# Minibinder variants against indole-3-glycerol phosphate synthase

The target is indole-3-glycerol phosphate synthase from *Sulfurisphaera tokodaii*.

Target sequence: MPRYLEGWLADVVKISLNRERINKVRERPIYLLSKFIKSTIDKNAIIAEFKRKSPSGLNENRDLEEYVKFMEENGAIGISVLTEEKYFGGSYSDLENAAKIVKIPILMKDFIVTEKQIDTAFNLGADAILLIVKILTERELINLYEYARNLGLEAIVEVTDENDLKIALMYDFNIIGVNARNLSSLEVNIRNARKILEMIPNDRIKIAESGIKNKEDIIELKKYGADAFLIGTTLMKDPNKIKELI

Starting binder: SHEAELAAIKRRFDRARRAFRKLVRDYRAYKREGSRYAKRMARRYRRKREKKFRIMMALFDEYSALLDQ

Modelled complex:
């Protein structure tokens, strides 16, 4: 059973516990996000996120297929697709459609608490999943991580504070995501994210998430050790911005 | 200098973490094996793992405090 949670997080976890597996045969190869990040030289490793809405107030309606194609064409090294329906306006159909279009890694961005959700990610063509330390017990985190790895998927282990990081660093997770947004208050704290990034060992891939608005933010986050940049709101509002961020 | 102190504590933390992770793997291997010898070694490695964990956490906290300066 997941950790005790309150508010919208408790609701989204409850919904996720009851979400059914999609039983389709995967029709695309696995594109390893770690490989694409490591091989990115002389540009910024941008993971472009498709996200229609969010609890923090985003509300953008644009065509998914056009968006992900544009991002791939303009140098994104990965695509993040929200599949949570109630709070983010995503769908499993969005993931499946993106998987038909792009040949770069796809992250299923969701609140994963069951193996059924990981099966769905694999079946629909995702290459990576998100595991959020804040919402999982240590046992659940390890079990879901190993399950995903058994399917050949990678997992981004997401941390938001020092306590999350302490847990994540007890294990050999290859990819650590640092989310600048507090999941309960929804406030963005870039200074805290920089501190957390700096504390992660250099033998880990580090992804900076949330609050990235411009190239200056990217330069600063690189200084503190970020290897890749997951960007949603900024690119949903103005897709051409990727040309400045790369 | 402050930068040198940060680098030094980070290296000590990274070493302690790697040592802790090795002890965890060794403990699990002995526990799975289950022979009389392996049970004795599992108890020994559990104690070593617990000690290294405390060292690792002390270094984490020291590093965190130094970053706040």
């Amino acid at each position: 059973m997941p950790r005790y949670l309150e508010g919208w997080l408790a609701d989204v976890v409850k919904i996720s516990l009851n979400r059914e597996r999609i039983n389709k045969v995967r029709e695309r190869p696995i594109y390893l996000l770690s490989k694409f990040i490591k091989s990115t030289i002389d540009k910024n490793a941008i993971i472009a996120e498709f996200k229609r809405k969010s609890p923090s107030g985003l509300n953008e309606n644009r065509d998914l297929e056009e968006y992900v194609k544009f991002m791939e064409e303009n140098g994104a090294i990965g695509i993040s697709v929200l599949t949570e329906e109630k709070y983010f306006g995503g769908s499993y159909s969005d993931l499946e459609n993106a998987a038909k279009i792009v040949k770069i890694p796809i992250l299923m961005k969701d609140f994963i608490v069951t193996e059924k959700q990981i099966d769905t990610a694999f079946n629909l063509g995702a290459d990576a999943i998100l595991l959020i330390v804040k919402i999982l017990t240590e046992r659940e985190l390890i079990n879901l991580y190993e399950y995903a790895r058994n399917l050949g998927l990678e997992a981004i282990v997401e941390v938001t504070d020092e306590n999350d990081l302490k847990i994540a660093l007890m294990y050999d997770f290859n990819i650590i995501g640092v989310n600048a947004r507090n999941l309960s208050s929804l406030e963005v704290n870039i200074r805290n994210a920089r501190k957390i990034l700096e504390m992660i060992p250099n033998d880990r891939i580090k992804i900076a998430e949330s609050g990235i608005k411009n190239k200056e933010d990217i330069i600063e986050l690189k200084k503190y050790g970020a290897d890749a940049f997951l960007i949603g709101t900024t690119l949903m509002k103005d897709p051409n911005k990727i040309k400045e961020l790369i | 200098s402050h930068e040198a102190e940060l680098a030094a504590i980070k290296r000590r933390f990274d070493r302690a973490r790697r040592a802790f992770r090795k002890l965890v793997r060794d403990y699990r291997a002995y526990k799975r094996e289950g022979s009389r010898y392996a049970k004795r070694m599992a108890r020994r490695y559990r104690r070593k793992r617990e000690k290294k964990f405390r060292i690792m956490m002390a270094l984490f906290d020291e590093y965190s405090a130094l970053l706040d300066q």

Nothing here is measured in an experiment; all structures and effects on binding are model predictions.

## Candidate 1: F53L, S64V, D68R

F53L, S64V and D68R, all in the binder's second helix, leave predicted binding as poor as at the start. Neither sequence can be placed reliably on the target, so there are no contacts to compare. The start remains the parent sequence.

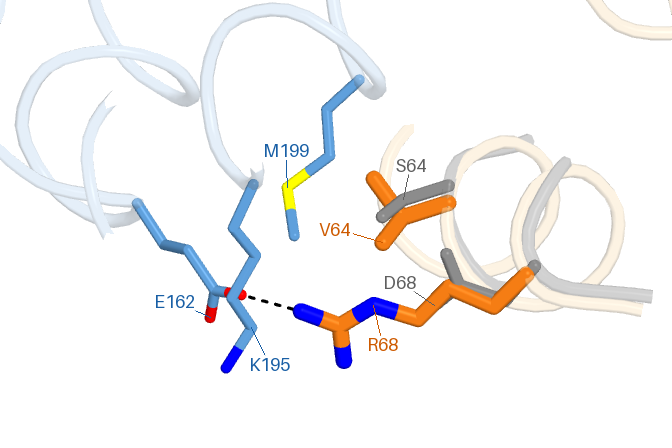
D68R and S64V near target E162, K195 and M199, with the old binder laid onto the new pose, old side chains in gray, new ones in orange and target residues in blue. Throughout, dashed lines are the polar contacts of just the one model drawn; the discussion ignores those that don't recur across predictions.

## Candidate 2: M57L, Y63F

M57L and Y63F, also in helix 2, are predicted to strengthen binding greatly. The binder now takes a defined position, with L57 against target K166 and F63 against target M199. Removing tyrosine's hydroxyl may suit the nonpolar methionine, and leucine may fit the lysine's hydrocarbon stem, but the two effects cannot be separated. This becomes the parent sequence.

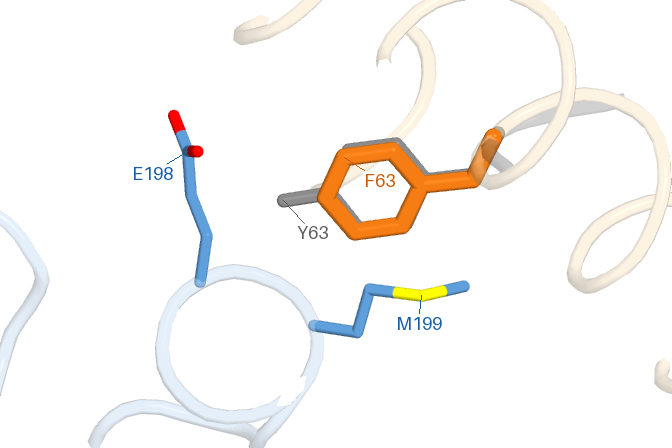
Y63F beside target E198 and M199.

## Candidate 3: F20H, R44V

With F20H in helix 1 and R44V in helix 2, predicted binding is weaker. Binder F20 rests on target M170, whereas the smaller, more polar histidine only grazes it. Binder K10 also loses its hydrogen bond to the target's E198 backbone. Reduced packing may outweigh contacts gained elsewhere, although position 44, which has no lasting target contact, could act indirectly. Neither edit is kept.

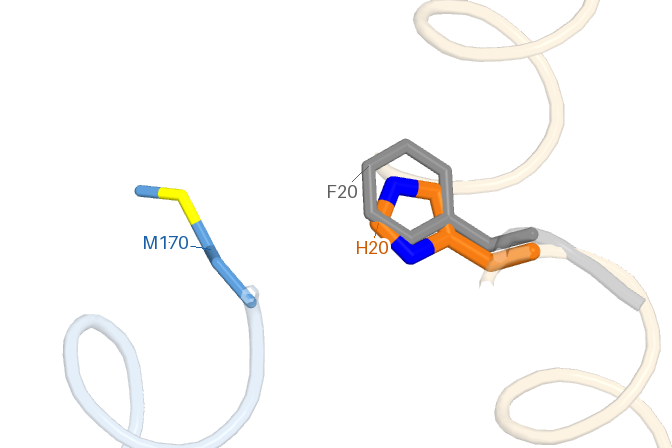
F20H beside target M170.

## Candidate 4: F13Y, F60W, S64L

The candidate carrying F13Y, F60W and S64L is predicted to bind far worse, and its placement becomes uncertain. In the parent sequence, F13 meets target L169, F60 sits among target E162, L165, K166 and M199, and S64 hydrogen-bonds to target E162 and K195. All three replacements are larger, and leucine lacks serine's hydroxyl, so crowding or lost hydrogen bonds could be responsible. The edits are dropped.

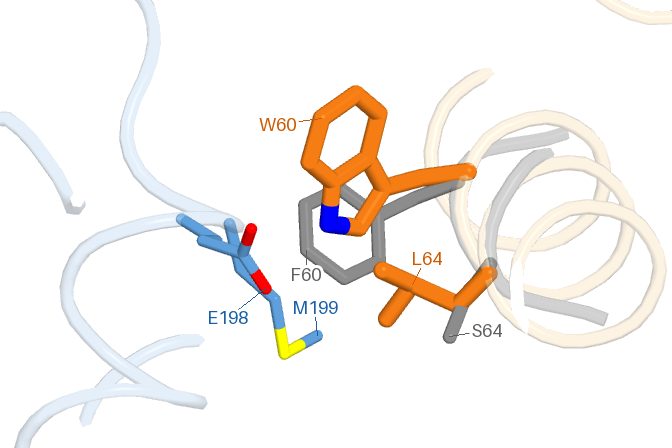
F60W and S64L near target E198 and M199, with the old binder laid onto the new pose.

## Candidate 5: R17A, R18A, F53A

R17A, R18A and F53A make predicted binding much stronger. In helix 1, R17 forms a salt bridge with target D203 but lies close to the positive target R204. A17 keeps the contact with target P201 and plausibly relieves that repulsion. Binder A18 brushes target D203, while A53 retains little of phenylalanine's contact with target M170.

Helix 1 also engages the target loop more fully: binder K10 and D14 gain hydrogen bonds to the backbone of I200 and N202, respectively, and binder F13 shifts from target L169 to P201. Smaller side chains may permit this fit, though no single edit is isolated. All three enter the parent sequence.

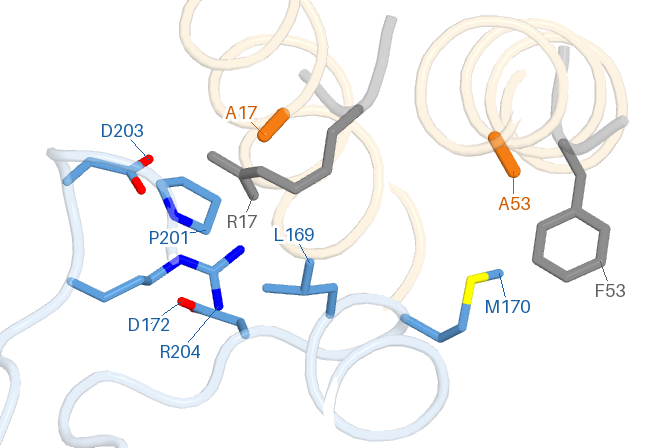
R17A and F53A with target L169, M170, D172, P201, D203 and R204.

## Candidate 6: M56F, F63L, S64V

Together, M56F, F63L and S64V are predicted to weaken binding. Binder F56 reaches target M170 as well as L169, but L63 loses the contact with target E198, and V64 cannot form serine's hydrogen bonds to target E162 and K195. Binder D14 also loses its bond to the target's N202 backbone. The added nonpolar contact apparently fails to repay these losses, and the parent sequence stays.

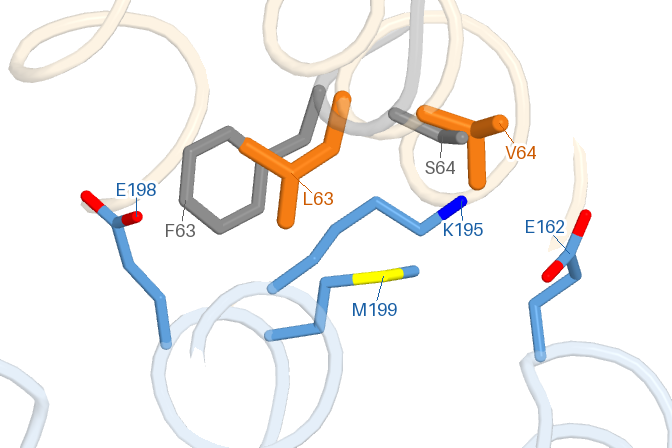
S64V and F63L with target E162, K195, E198 and M199.

## Candidate 7: F20H, D26A, R49K

Predicted binding is slightly stronger with F20H, D26A and R49K. This time H20 preserves the packing against target M170 and adds a hydrogen bond to the target's L169 backbone. Binder positions 26 and 49 have no persistent target contact before or after. The new bond may help, but the contrast with candidate 3 suggests that histidine's effect depends on the surrounding sequence. These edits are carried into the parent sequence.

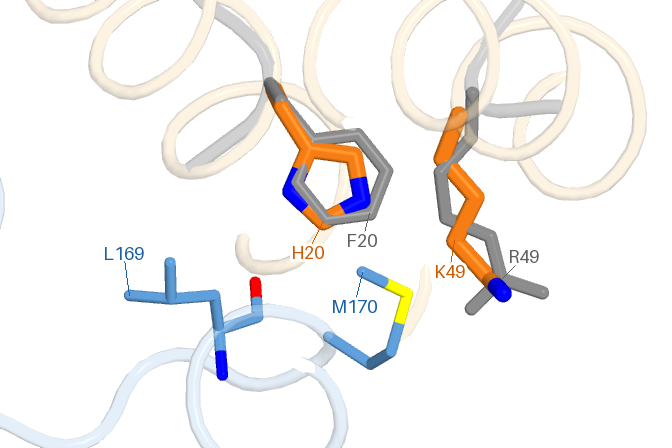
F20H and R49K with target L169 and M170.

## Candidate 8: F13N, H20F, L59V

F13N, H20F and L59V leave predicted binding about the same. Binder position 13 trades packing against target P201 for a hydrogen bond to the target's M199 backbone. F20 still meets target M170 but cannot bond to L169, and binder K10 loses both bonds to the target backbone. Position 59 stays off the interface. Gains and losses may balance, and the parent sequence is retained.

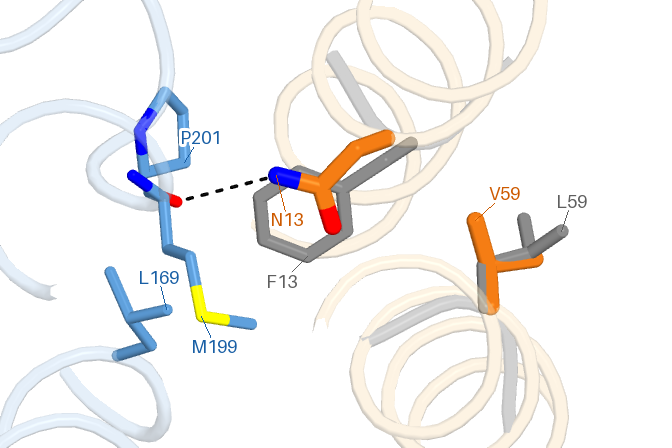
F13N and L59V with target L169, M199 and P201.

## Candidate 9: F13N, V24L, L59I

With F13N, V24L and L59I, the candidate is predicted to bind about as well as the parent sequence. N13 again bonds to the target's M199 backbone. In helix 1, the longer L24 reaches target D172 as well as Y171, while I59 makes no lasting contact. Binder K10 and H20 lose their bonds to target E198 and L169, possibly offsetting the gains. Nothing is carried forward.

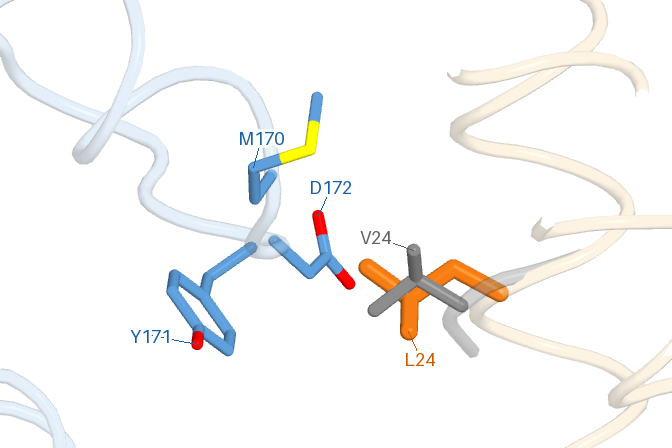
V24L with target M170, Y171 and D172.

## Candidate 10: H20I, F60L, D68Q

H20I, F60L and D68Q give weaker predicted binding. Binder F60 spans target E162, L165, K166, L169 and M199, whereas leucine reaches only K166 and M199. Neutral Q68 gives up the salt bridge to target K195, and I20 keeps contact with target M170 without the L169 hydrogen bond. Poorer filling at 60 and the lost charge pair are both plausible causes. The parent sequence stands.

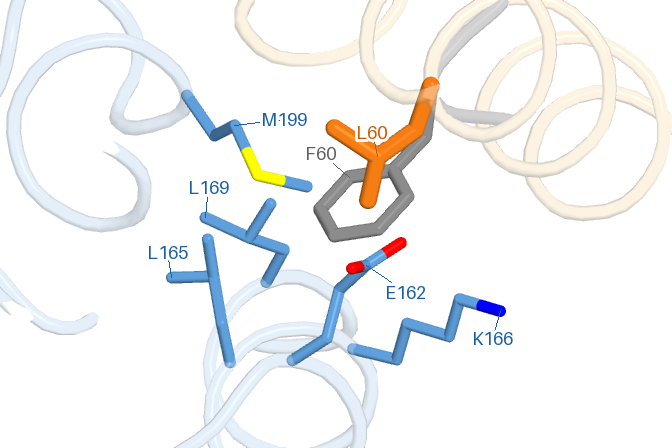
F60L among target E162, L165, K166, L169 and M199.

## Candidate 11: H20Y, L23A, R28N

Predicted binding is essentially unchanged by H20Y, L23A and R28N. Y20 lies against target M170 and bonds to its backbone instead of that of L169. Binder position 23 remains out of steady contact, and N28 loses arginine's salt bridge to target E146, suggesting that this pair is dispensable. The edits are not adopted.

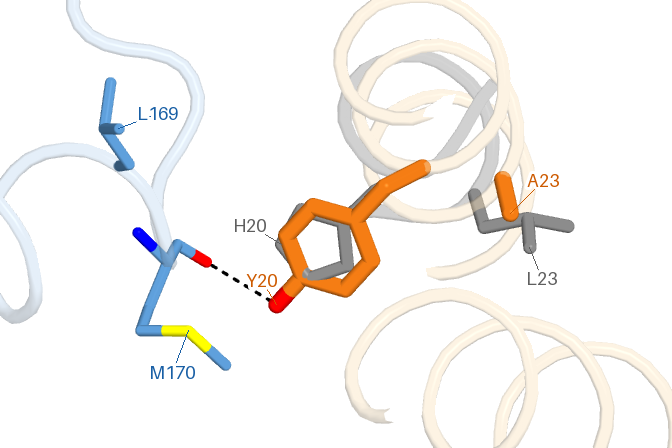
H20Y and L23A with target L169 and M170.

## Candidate 12: R28Q, F60W

R28Q and F60W have little effect on predicted binding. Q28 exchanges the salt bridge with target E146 for glancing contacts. W60 covers the same target residues as phenylalanine and adds a hydrogen bond to E162, while binder D61 loses its salt bridge to target K166. Tryptophan appears to fit here, so its size alone is an unlikely explanation for candidate 4. The parent sequence is kept.

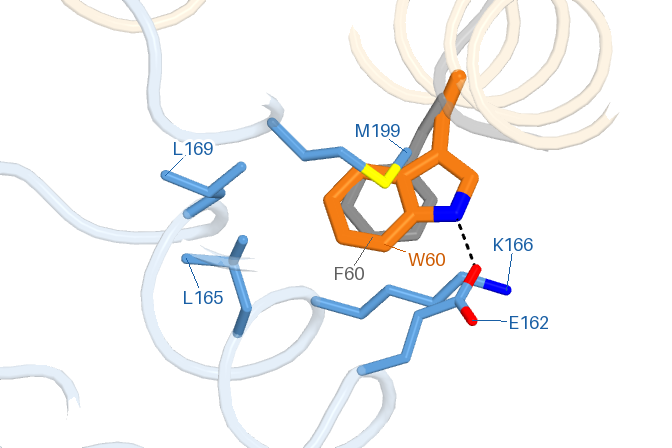
F60W among target E162, L165, K166, L169 and M199.

## Candidate 13: V24L, R28N, L59I

V24L, R28N and L59I are predicted neither to strengthen nor to weaken binding appreciably. L24 again adds contact with target D172, and binder H20 again loses its bond to target L169. N28 forfeits the salt bridge to target E146, and I59 stays off the interface. This end of helix 1 seems tolerant of such exchanges, and the parent sequence remains.

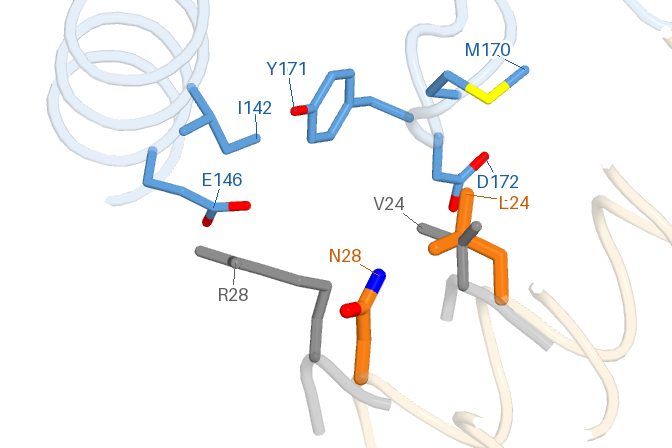
V24L and R28N with target I142, E146, M170, Y171 and D172.

## Candidate 14: K10W, A17L, F63P

K10W, A17L and F63P are predicted to weaken binding severely, leaving no reliable placement. Tryptophan removes the amine that bonds to the target backbone at E198 and I200, and leucine may crowd target P201. Proline removes the aromatic ring lying against target E198 and M199 and probably disrupts helix 2. Any of these could contribute, and none is kept.

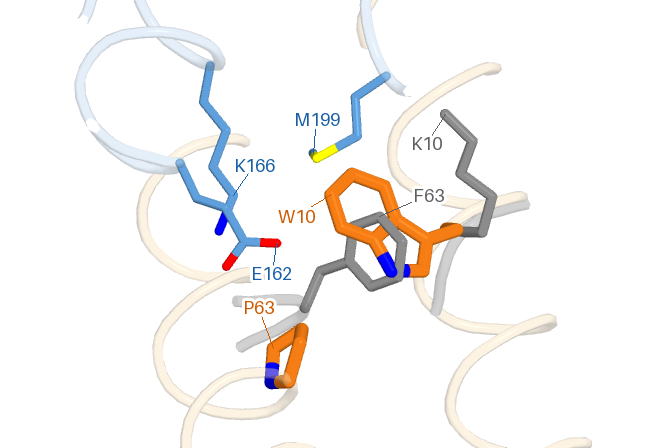
K10W and F63P near target E162, K166 and M199, with the old binder laid onto the new pose.

## Final sequence and what the target wants

Candidate 7 is the best overall and is predicted to bind far better than the start, with a confidently modelled interface. It carries R17A, R18A, F20H, D26A, R49K, F53A, M57L and Y63F.

Final binder: SHEAELAAIKRRFDRAAAAHRKLVRAYRAYKREGSRYAKRMARRYRRKKEKKARIMLALFDEFSALLDQ

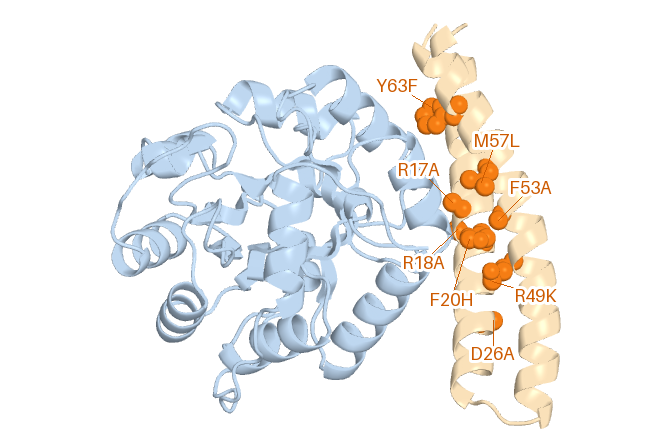
The final complex, with the target in pale blue, the binder in pale orange and side chains that differ from the start as orange spheres.

On binder helix 2, the predictions favor a nonpolar face against target L165, K166, L169, M170 and M199, built from M56, L57, L67 and aromatic rings at 60 (phenylalanine or tryptophan) and 63 (phenylalanine). Polar partners border it: S64 bonds to target E162 and K195, while acidic D61 and D68 pair with target K166 and K195.

On helix 1, they favor a small residue at 17 against target P201, with K10 and D14 bonding to the nearby target backbone. Binder R21 and R25 pair with target D172, and R21 also with D203. Position 20 accepts histidine, phenylalanine or tyrosine against target M170, depending on context, and positions 13, 24, 28 and 59 tolerate some variation.

The predictions disfavor combinations that shrink the rings at 60 or 63, replace S64 with a nonpolar residue, or add bulk at 10 and 17 alongside a proline in helix 2. Because every candidate combines edits, these preferences for individual positions remain inferences.